# Reading a nanobody interface on a DUF3024 protein

Our target is a DUF3024 domain-containing protein from Desulfuromonadia, possibly just one domain of it.

Target sequence: MRRMSTVMELPELLKKRAEKLLFTFCQQAADDEFRPRHIRYRIEGLHINLYEVRRSAQNPEQHKQLPMAKLRYSPELNQWTLHHQNGEHWQLYLNITPTLELSKLFSAIQQDPLGFFWQE

Starting design, a 119-residue nanobody: QVQLQESGGGLVQSGGSLRLSCAASRNILSFRRMGWYRQAPGNQRELVASITNRGSTDYVDSVKGRFTISRDIAENTVYLQMNSLNPEDTAVYYCKGREYPDLKMYNYWGKGTQVTVSS

Predicted complex (target, then binder):
């Protein structure tokens, strides 16, 4: 008899939709007319992590990774939450309601009206 | 419907100054970036200056130190202060706003205001 103990992963349809939006988001950041930004992502379990990759000002041959945003999927609530870095912790972004509509969360990150996601 | 209205253009002597205004029909912080572009006859429209919703500014090299982009959030207006003008600055100046609702890029343009710099 199989009693499954599995690592929770995004359902394939949700992952495919997320990857399409991630591609658009990263491409828009790279195409900025004044300040192109190099954004990468990693999908780990039910989380999407966004990072900015920058050249170090002190050592231009080195790159640093700047945490940008974390998106969490809740299978129980069938919704995503958006989180910003606050010190060493990830904090729920309260300027938007949790939603299944990932494009709204990526738009909130892109526009960043409170200045939480894009580092200077 | 977003509307951007430029004003403040005109004729000015070389070395003079002008201040352009761009009044928006809605909260300017709703745009990720607003900016000024210019187009001289026979040329492509080119970037001049931009300001993000967080207030970060950028300028093309040819105007650095002479032009300043700024804003008045309460008046929903973006400005371009143009000092030390020379005839090469003669162009139609356009205000632009950019936003990403639902991660789709939208660009909004004003109708432009003429700046003419005489020798």
């Amino acid at each position: 008899m199989r009693r499954m103990s599995t690592v929770m992963e995004l359902p394939e349809l949700l992952k495919k939709r997320a990857e399409k939006l991630l591609f658009t988001f990263c491409q828009q950041a790279a195409d900025d007319e004044f300040r192109p930004r190099h954004i990468r992502y990693r999908i780990e379990g039910l989380h999407i992590n966004l990072y900015e990759v920058r050249r170090s000002a002190q050592n231009p041959e080195q790159h640093k990774q700047l945490p940008m945003a974390k998106l969490r999927y809740s299978p129980e609530l069938n919704q995503w939450t958006l989180h910003h870095q606050n010190g060493e912790h990830w904090q729920l972004y309260l300027n938007i309601t949790p939603t299944l509509e990932l494009s709204k969360l990526f738009s909130a990150i892109q526009q960043d009206p409170l200045g939480f996601f894009w580092q200077e | 419907q977003v509307q951007l209205q430029e004003s403040g253009g005109g004729l000015v002597q070389s070395g003079g100054s002008l201040r352009l205004s761009c009044a928006a029909s809605r909260n300017i912080l709703s745009f990720r970036r607003m900016g000024w572009y210019r187009q001289a006859p026979g040329n492509q429209r080119e970037l001049v200056a931009s300001i993000t919703n967080r207030g970060s500014t950028d300028y093309v090299d040819s105007v650095k130190g002479r032009f300043t982009i700024s804003r008045d959030i309460a008046e929903n207006t973006v400005y371009l202060q143009m000092n030390s003008l020379n005839p090469e600055d003669t162009a139609v100046y356009y205000c632009k706003g950019r936003e990403y609702p639902d991660l789709k890029m939208y660009n909004y343009w004003g109708k432009g205001t003429q700046v003419t710099v005489s020798s």

Numbering runs sequentially along each chain, with no antibody scheme. Every structure and outcome here is computed, so however plausible an effect on binding looks, it remains a prediction.

How does the nanobody sit? Its CDR3 lies against the target's helices, where binder Leu103 meets Leu21, Thr24, Phe25, Gln28 and Phe106. Binder Arg32, Asn53 and Tyr100 gather around target Gln110 and Gln111. A target loop running from Asp32 to Arg35 offers salt bridges to binder Arg33, Asp58, Lys96 and Arg98, while its Phe34 rests against the framework and CDR2. Each step mutates the current lead, the best design so far, and is compared with it.

## 1. R32Y

A quick check on R32Y: is the prediction a gain, a loss or a wash? A loss. In CDR1, Arg32 hydrogen-bonds to the backbone of target Gln110 and lies against Gln111. With tyrosine, the complex cannot be modelled reliably. A rigid ring probably cannot reach that backbone as flexible arginine does, and the starting design stays.

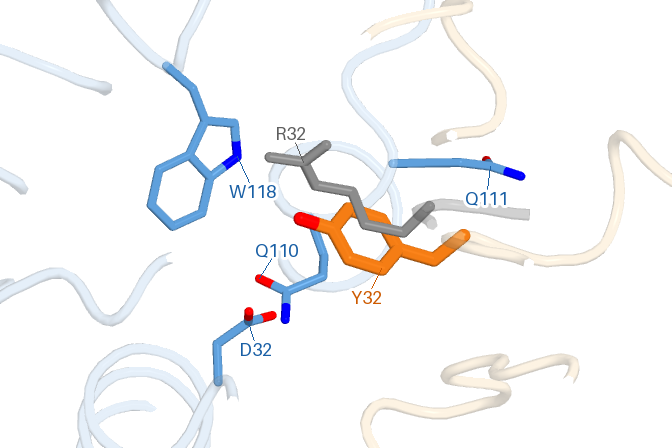
R32Y near target Asp32, Gln110, Gln111 and Trp118, with the old side chain gray, the new one orange and target residues blue. The close-ups each come from a single predicted structure, whose polar contacts are dashed; the description keeps to bonds found in a majority of the models.

## 2. S56I

Does the S56I variant lose predicted affinity? No, it gains. Ser56 in CDR2 only grazes target Arg35 and Glu120, whereas isoleucine settles against Glu120. Even glutamate has a nonpolar stem, which the larger side chain plausibly covers. S56I joins the current lead.

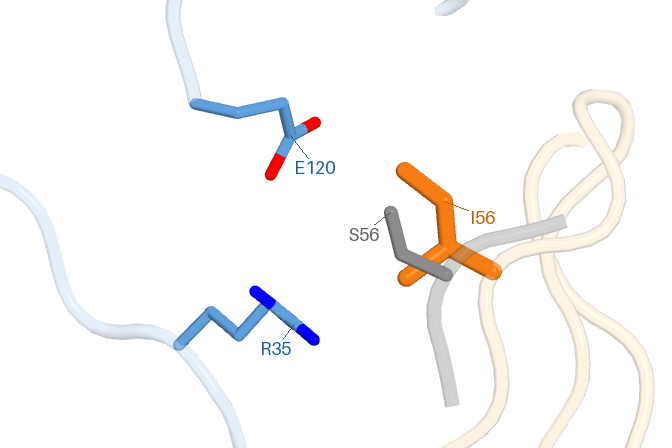
S56I beside target Arg35 and Glu120.

## 3. Y100I

Would Y100I tighten or loosen the modelled grip? Loosen it greatly. Tyr100 in CDR3 rests on target Gln28 and Gln110, and its backbone hydrogen-bonds to Ser107 and Gln111. Isoleucine yields no trustworthy arrangement, perhaps because it lacks tyrosine's reach and polar tip. Tyrosine stays.

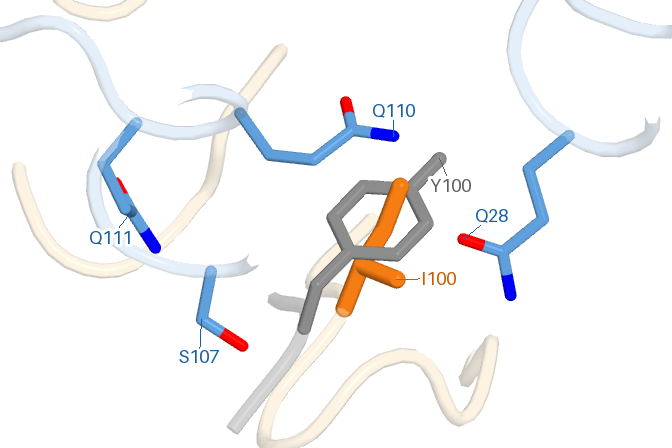
Y100I with target Gln28, Ser107, Gln110 and Gln111.

## 4. F31Y, P101V and K104G

Take F31Y, P101V and K104G together: gain, loss or wash? A predicted gain, and all three are carried forward. In CDR1, Phe31 has no steady partner, while tyrosine brushes target Gln111. In CDR3, Pro101 skims target Ser107 and Gln111, and valine skims only Ser107. Binder position 104 has no lasting contact as lysine or glycine.

The larger changes happen nearby. The backbones of binder Ser30 and Asp102 gain hydrogen bonds to target Gln111 and Ser107 respectively, and binder Leu103 reaches target Ser103. Meanwhile binder Tyr100 gives up Gln28 and its bond to Ser107. Removing proline and adding glycine may let CDR3 resettle, but this step cannot credit any single mutation.

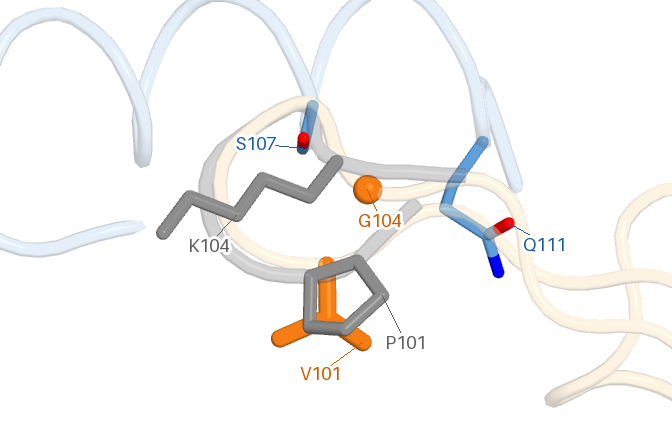
P101V and K104G with target Ser107 and Gln111.

## 5. Y100V

Is Y100V predicted to lose affinity? Yes, heavily. Tyr100 now lies against target Gln110 and Gln111, keeping its backbone bond to Gln111. Valine gives no dependable complex and is dropped. Like isoleucine, it is branched and nonpolar, apparently a poor match for these glutamines.

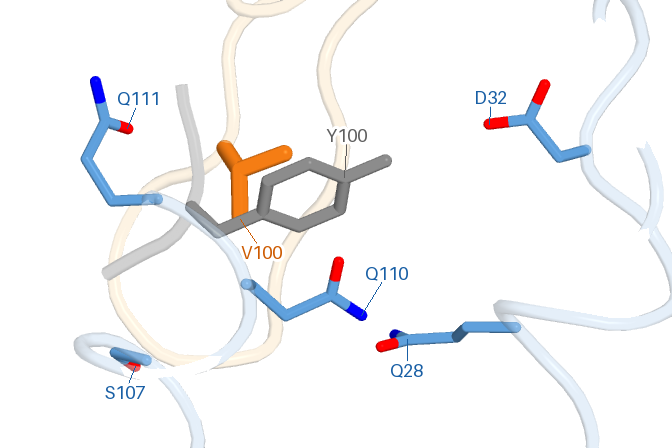
Y100V among target Gln28, Asp32, Ser107, Gln110 and Gln111.

## 6. D58Y

Should we expect D58Y to tighten the grip or loosen it? Loosen it sharply. Asp58 in CDR2 forms a salt bridge with target Arg35, and with tyrosine the nanobody finds no convincing placement. Losing the negative charge is a likely cause, though added bulk could contribute. Aspartate remains.

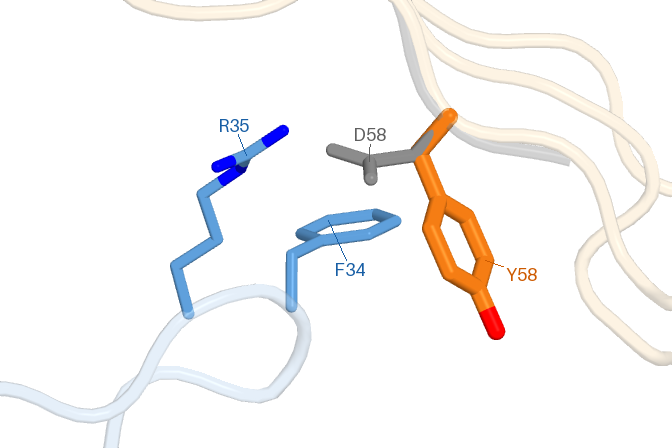
D58Y laid onto the earlier design's pose, with target Phe34 and Arg35.

## 7. N53T, I56T and D58N

What is the forecast for N53T, I56T and D58N combined: gain, loss or wash? A large loss, so none is kept. In the current lead, these CDR2 positions supply a hydrogen bond to the backbone of target Gln111, packing against Glu120 and the salt bridge to Arg35, respectively. The variant cannot be placed with confidence, and this step alone cannot apportion the damage.

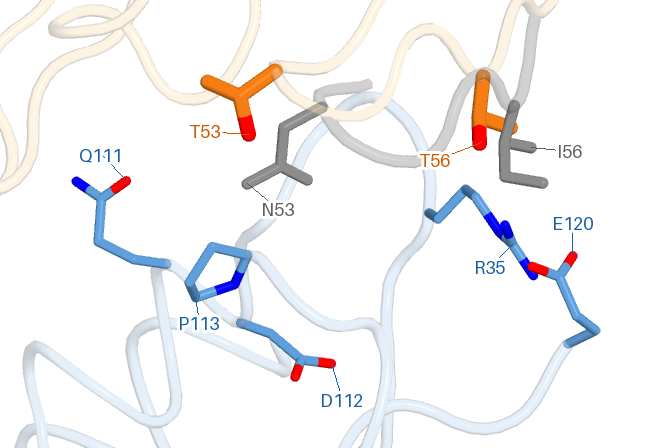
I56T and N53T with target Arg35, Gln111, Asp112, Pro113 and Glu120.

## 8. Y100F

Does Y100F cost predicted affinity? Yes, a great deal. Phenylalanine keeps the ring that lies against target Gln110 and Gln111 and removes only the hydroxyl, yet the modelled complex becomes unreliable. The hydroxyl seems to matter, although the contacts do not show why: Tyr100 bonds to Gln111 through its backbone. We keep tyrosine.

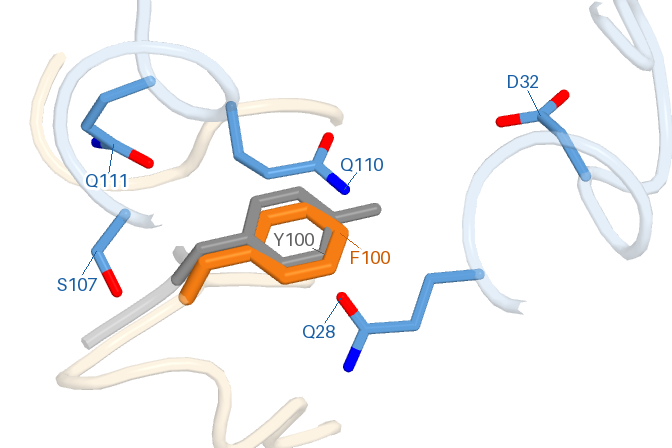
Y100F near target Gln28, Asp32, Ser107, Gln110 and Gln111.

## 9. R32V

Would R32V tighten or loosen the computed hold? Loosen it. Arg32 leans on target Gln111, while valine makes no steady contact. Binder Ser30 and Tyr100 also lose their backbone bonds to Gln111, and binder Arg54 leaves target Leu114. New packing by binder Tyr37, Arg98 and Tyr100, on target Phe34, Glu33 and Gln28 respectively, evidently does not compensate. With tyrosine also faring worse, arginine's long, polar side chain appears to help organize this patch, and it stays.

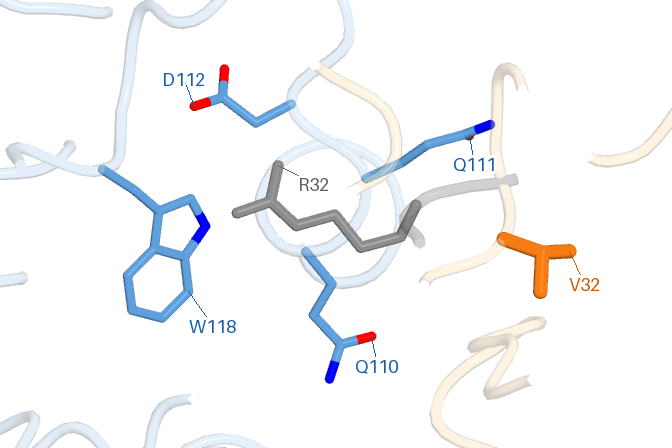
R32V with target Gln110, Gln111, Asp112 and Trp118.

## 10. D58N

Now check D58N alone: gain, loss or wash? A large predicted loss. Asparagine is nearly aspartate's size but cannot form the salt bridge with target Arg35, and no credible complex emerges. Since both bulky and size-matched neutral replacements fail, charge is the likely requirement. Asp58 is retained.

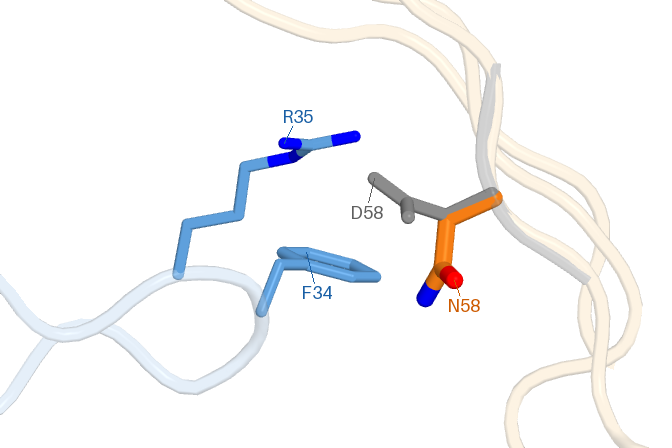
D58N superimposed on the earlier design's pose, beside target Phe34 and Arg35.

## 11. Y100T

Does the Y100T variant lose affinity in the prediction? Yes, severely, and it is discarded. Threonine offers a hydroxyl, but close to the backbone and with no ring to lay against target Gln110 and Gln111. The binding arrangement becomes uncertain, suggesting that a hydroxyl alone is not enough.

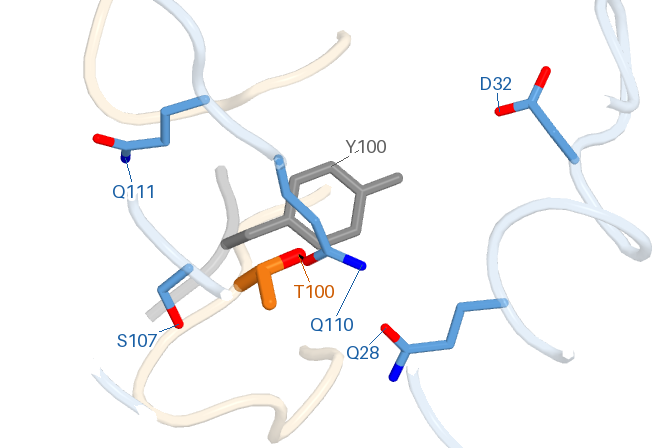
Y100T alongside target Gln28, Asp32, Ser107, Gln110 and Gln111.

## 12. S50I, R54S and L103A

Would S50I, R54S and L103A together tighten or loosen the predicted grip? Loosen it greatly, so the current lead stands. In CDR2, Ser50 touches target Phe34, and Arg54 lies along Leu114 and Gly115. In CDR3, Leu103 nestles among target Leu21, Thr24, Phe25, Ser103 and Phe106. The variant has no reliable placement. Alanine could leave that largely hydrophobic pocket underfilled, but crowding at position 50 or lost reach at 54 could equally be responsible.

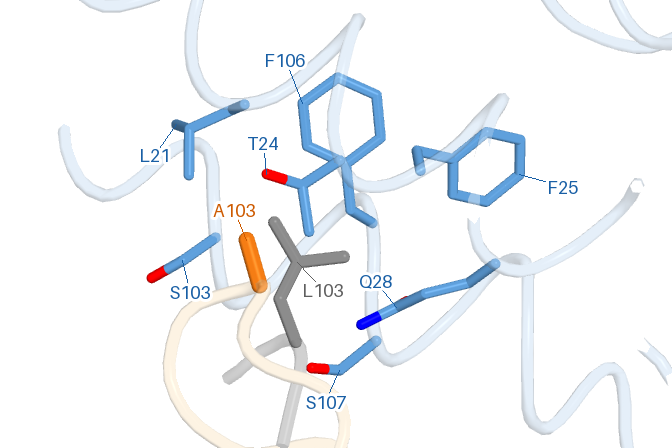
L103A with target Leu21, Thr24, Phe25, Gln28, Ser103, Phe106 and Ser107.

## 13. S50D, R54M and R98H

How about S50D, R54M and R98H: gain, loss or wash? The prediction is a heavy loss, and all are dropped. Position 50 brings a charge to where serine meets target Phe34, and position 54 loses one beside Leu114 and Gly115. Mostly neutral histidine replaces the CDR3 arginine that pairs with target Glu33. No dependable complex results, and any of these mutations might be the cause.

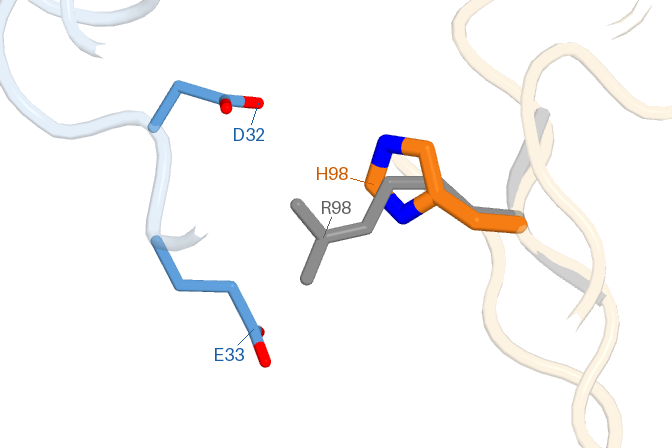
R98H laid onto the earlier design's pose, with target Asp32 and Glu33.

## 14. Y100Q

Is affinity expected to fall with Y100Q? Yes, steeply. Glutamine has length and polarity but no aromatic face for target Gln110 and Gln111, and the model cannot settle on a complex. Together, the replacements here suggest that the site wants both ring and hydroxyl. Tyr100 stays.

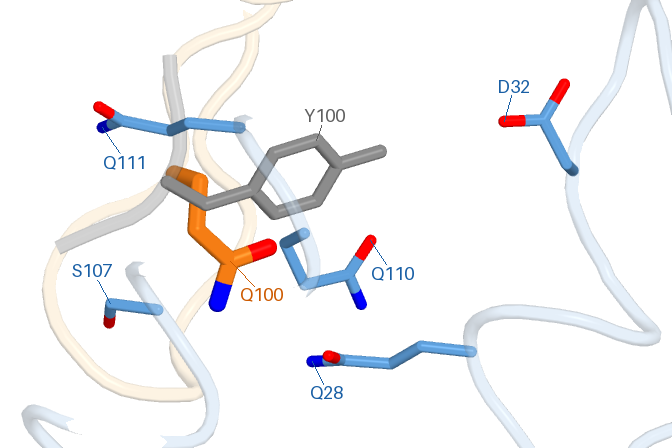
Y100Q with target Gln28, Asp32, Ser107, Gln110 and Gln111.

## 15. L103F

Would L103F tighten or loosen the modelled hold? Loosen it drastically. Binder Leu103 fills the pocket around target Leu21, Phe25 and Phe106, while its backbone hydrogen-bonds to Gln28 and Ser107. Phenylalanine is also hydrophobic, yet produces no convincing fit. The pocket probably selects for size and shape, so we keep leucine.

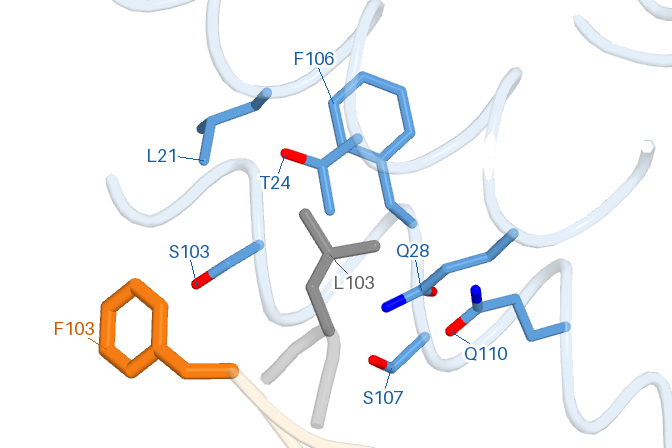
L103F placed on the earlier design's pose, among target Leu21, Thr24, Gln28, Ser103, Phe106, Ser107 and Gln110.

## 16. N53T

A quick check on N53T by itself: gain, loss or wash? A large predicted loss. Asn53 hydrogen-bonds to the backbone of target Gln111, which shorter, branched threonine may be unable to reach. Its complex is uncertain, and asparagine remains. Either N53T or D58N alone is thus enough for a setback like that of step 7, leaving the effect of I56T unknown.

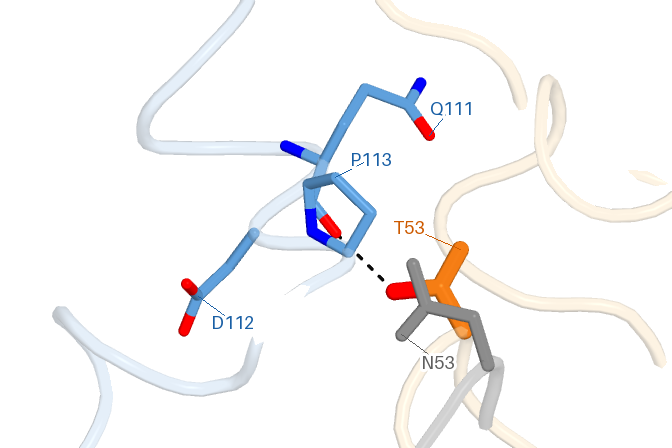
N53T beside target Gln111, Asp112 and Pro113.

## 17. D102L

Does D102L lose computed affinity? Yes, by a wide margin, and it is set aside. Asp102 in CDR3 bonds to target Ser107 through its backbone, which leucine could also do, so that contact does not explain why no reliable complex forms. Aspartate may help shape the loop or complement the nearby target Lys104.

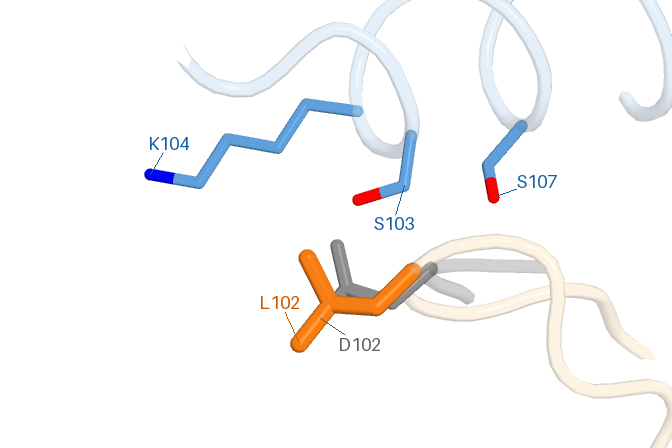
D102L with target Ser103, Lys104 and Ser107.

## 18. Y31F

Would Y31F tighten or loosen the predicted grip? Tighten it greatly, and it becomes the current lead. Both rings merely brush target Gln111, but binder Arg32 gains a hydrogen bond to the backbone of Gln111, and binder Arg54 gains one to that of Pro113. The benefit seems indirect, perhaps through a better-seated CDR1. Because this reverses F31Y, the gain in step 4 probably comes from P101V, K104G or both.

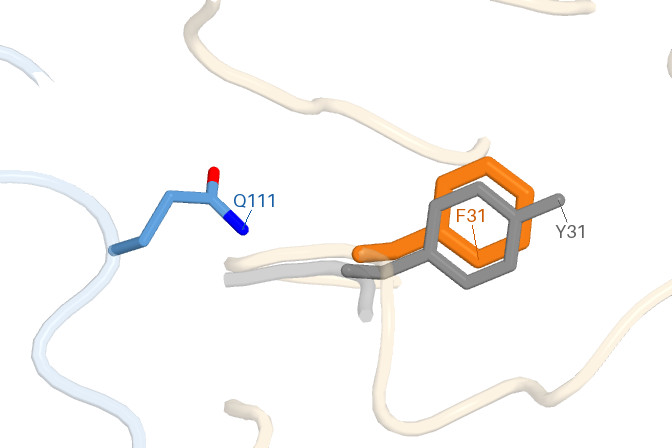
Y31F next to target Gln111.

## What this target wants from a binder

The design from step 18 is the best overall. It carries S56I, P101V and K104G, has a confidently modelled interface, and is predicted to bind far better than the start.

Final sequence: QVQLQESGGGLVQSGGSLRLSCAASRNILSFRRMGWYRQAPGNQRELVASITNRGITDYVDSVKGRFTISRDIAENTVYLQMNSLNPEDTAVYYCKGREYVDLGMYNYWGKGTQVTVSS

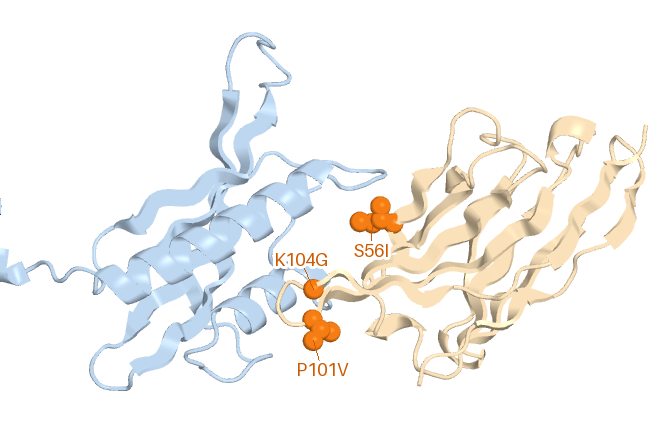
The whole final complex, with the target pale blue, the binder pale orange and side chains that differ from the start as orange spheres.

Around target Gln110 and Gln111, the predictions favor long, polar arginine at binder position 32, asparagine at 53 and tyrosine, with both ring and hydroxyl, at 100. The pocket between the target's helices prefers leucine to bulkier phenylalanine at binder position 103.

They also favor matched charges. Binder Asp58 pairs with target Arg35, and in the final model binder Asp102 pairs with target Lys104. Binder Arg33 and Lys96 meet target Asp32 and Glu33, though neither is tested by mutation. Binder Ser50 and Arg54 are changed only in combinations, so their individual needs remain open.

The predicted gains come at the edges, from isoleucine at binder position 56, valine at 101 with glycine at 104, and phenylalanine rather than tyrosine at 31. What should we avoid? The predictions argue against neutralizing the binder's Asp58 or Asp102, and against assuming that a similar side chain will do at its central contacts, where even Y100F and N53T are costly.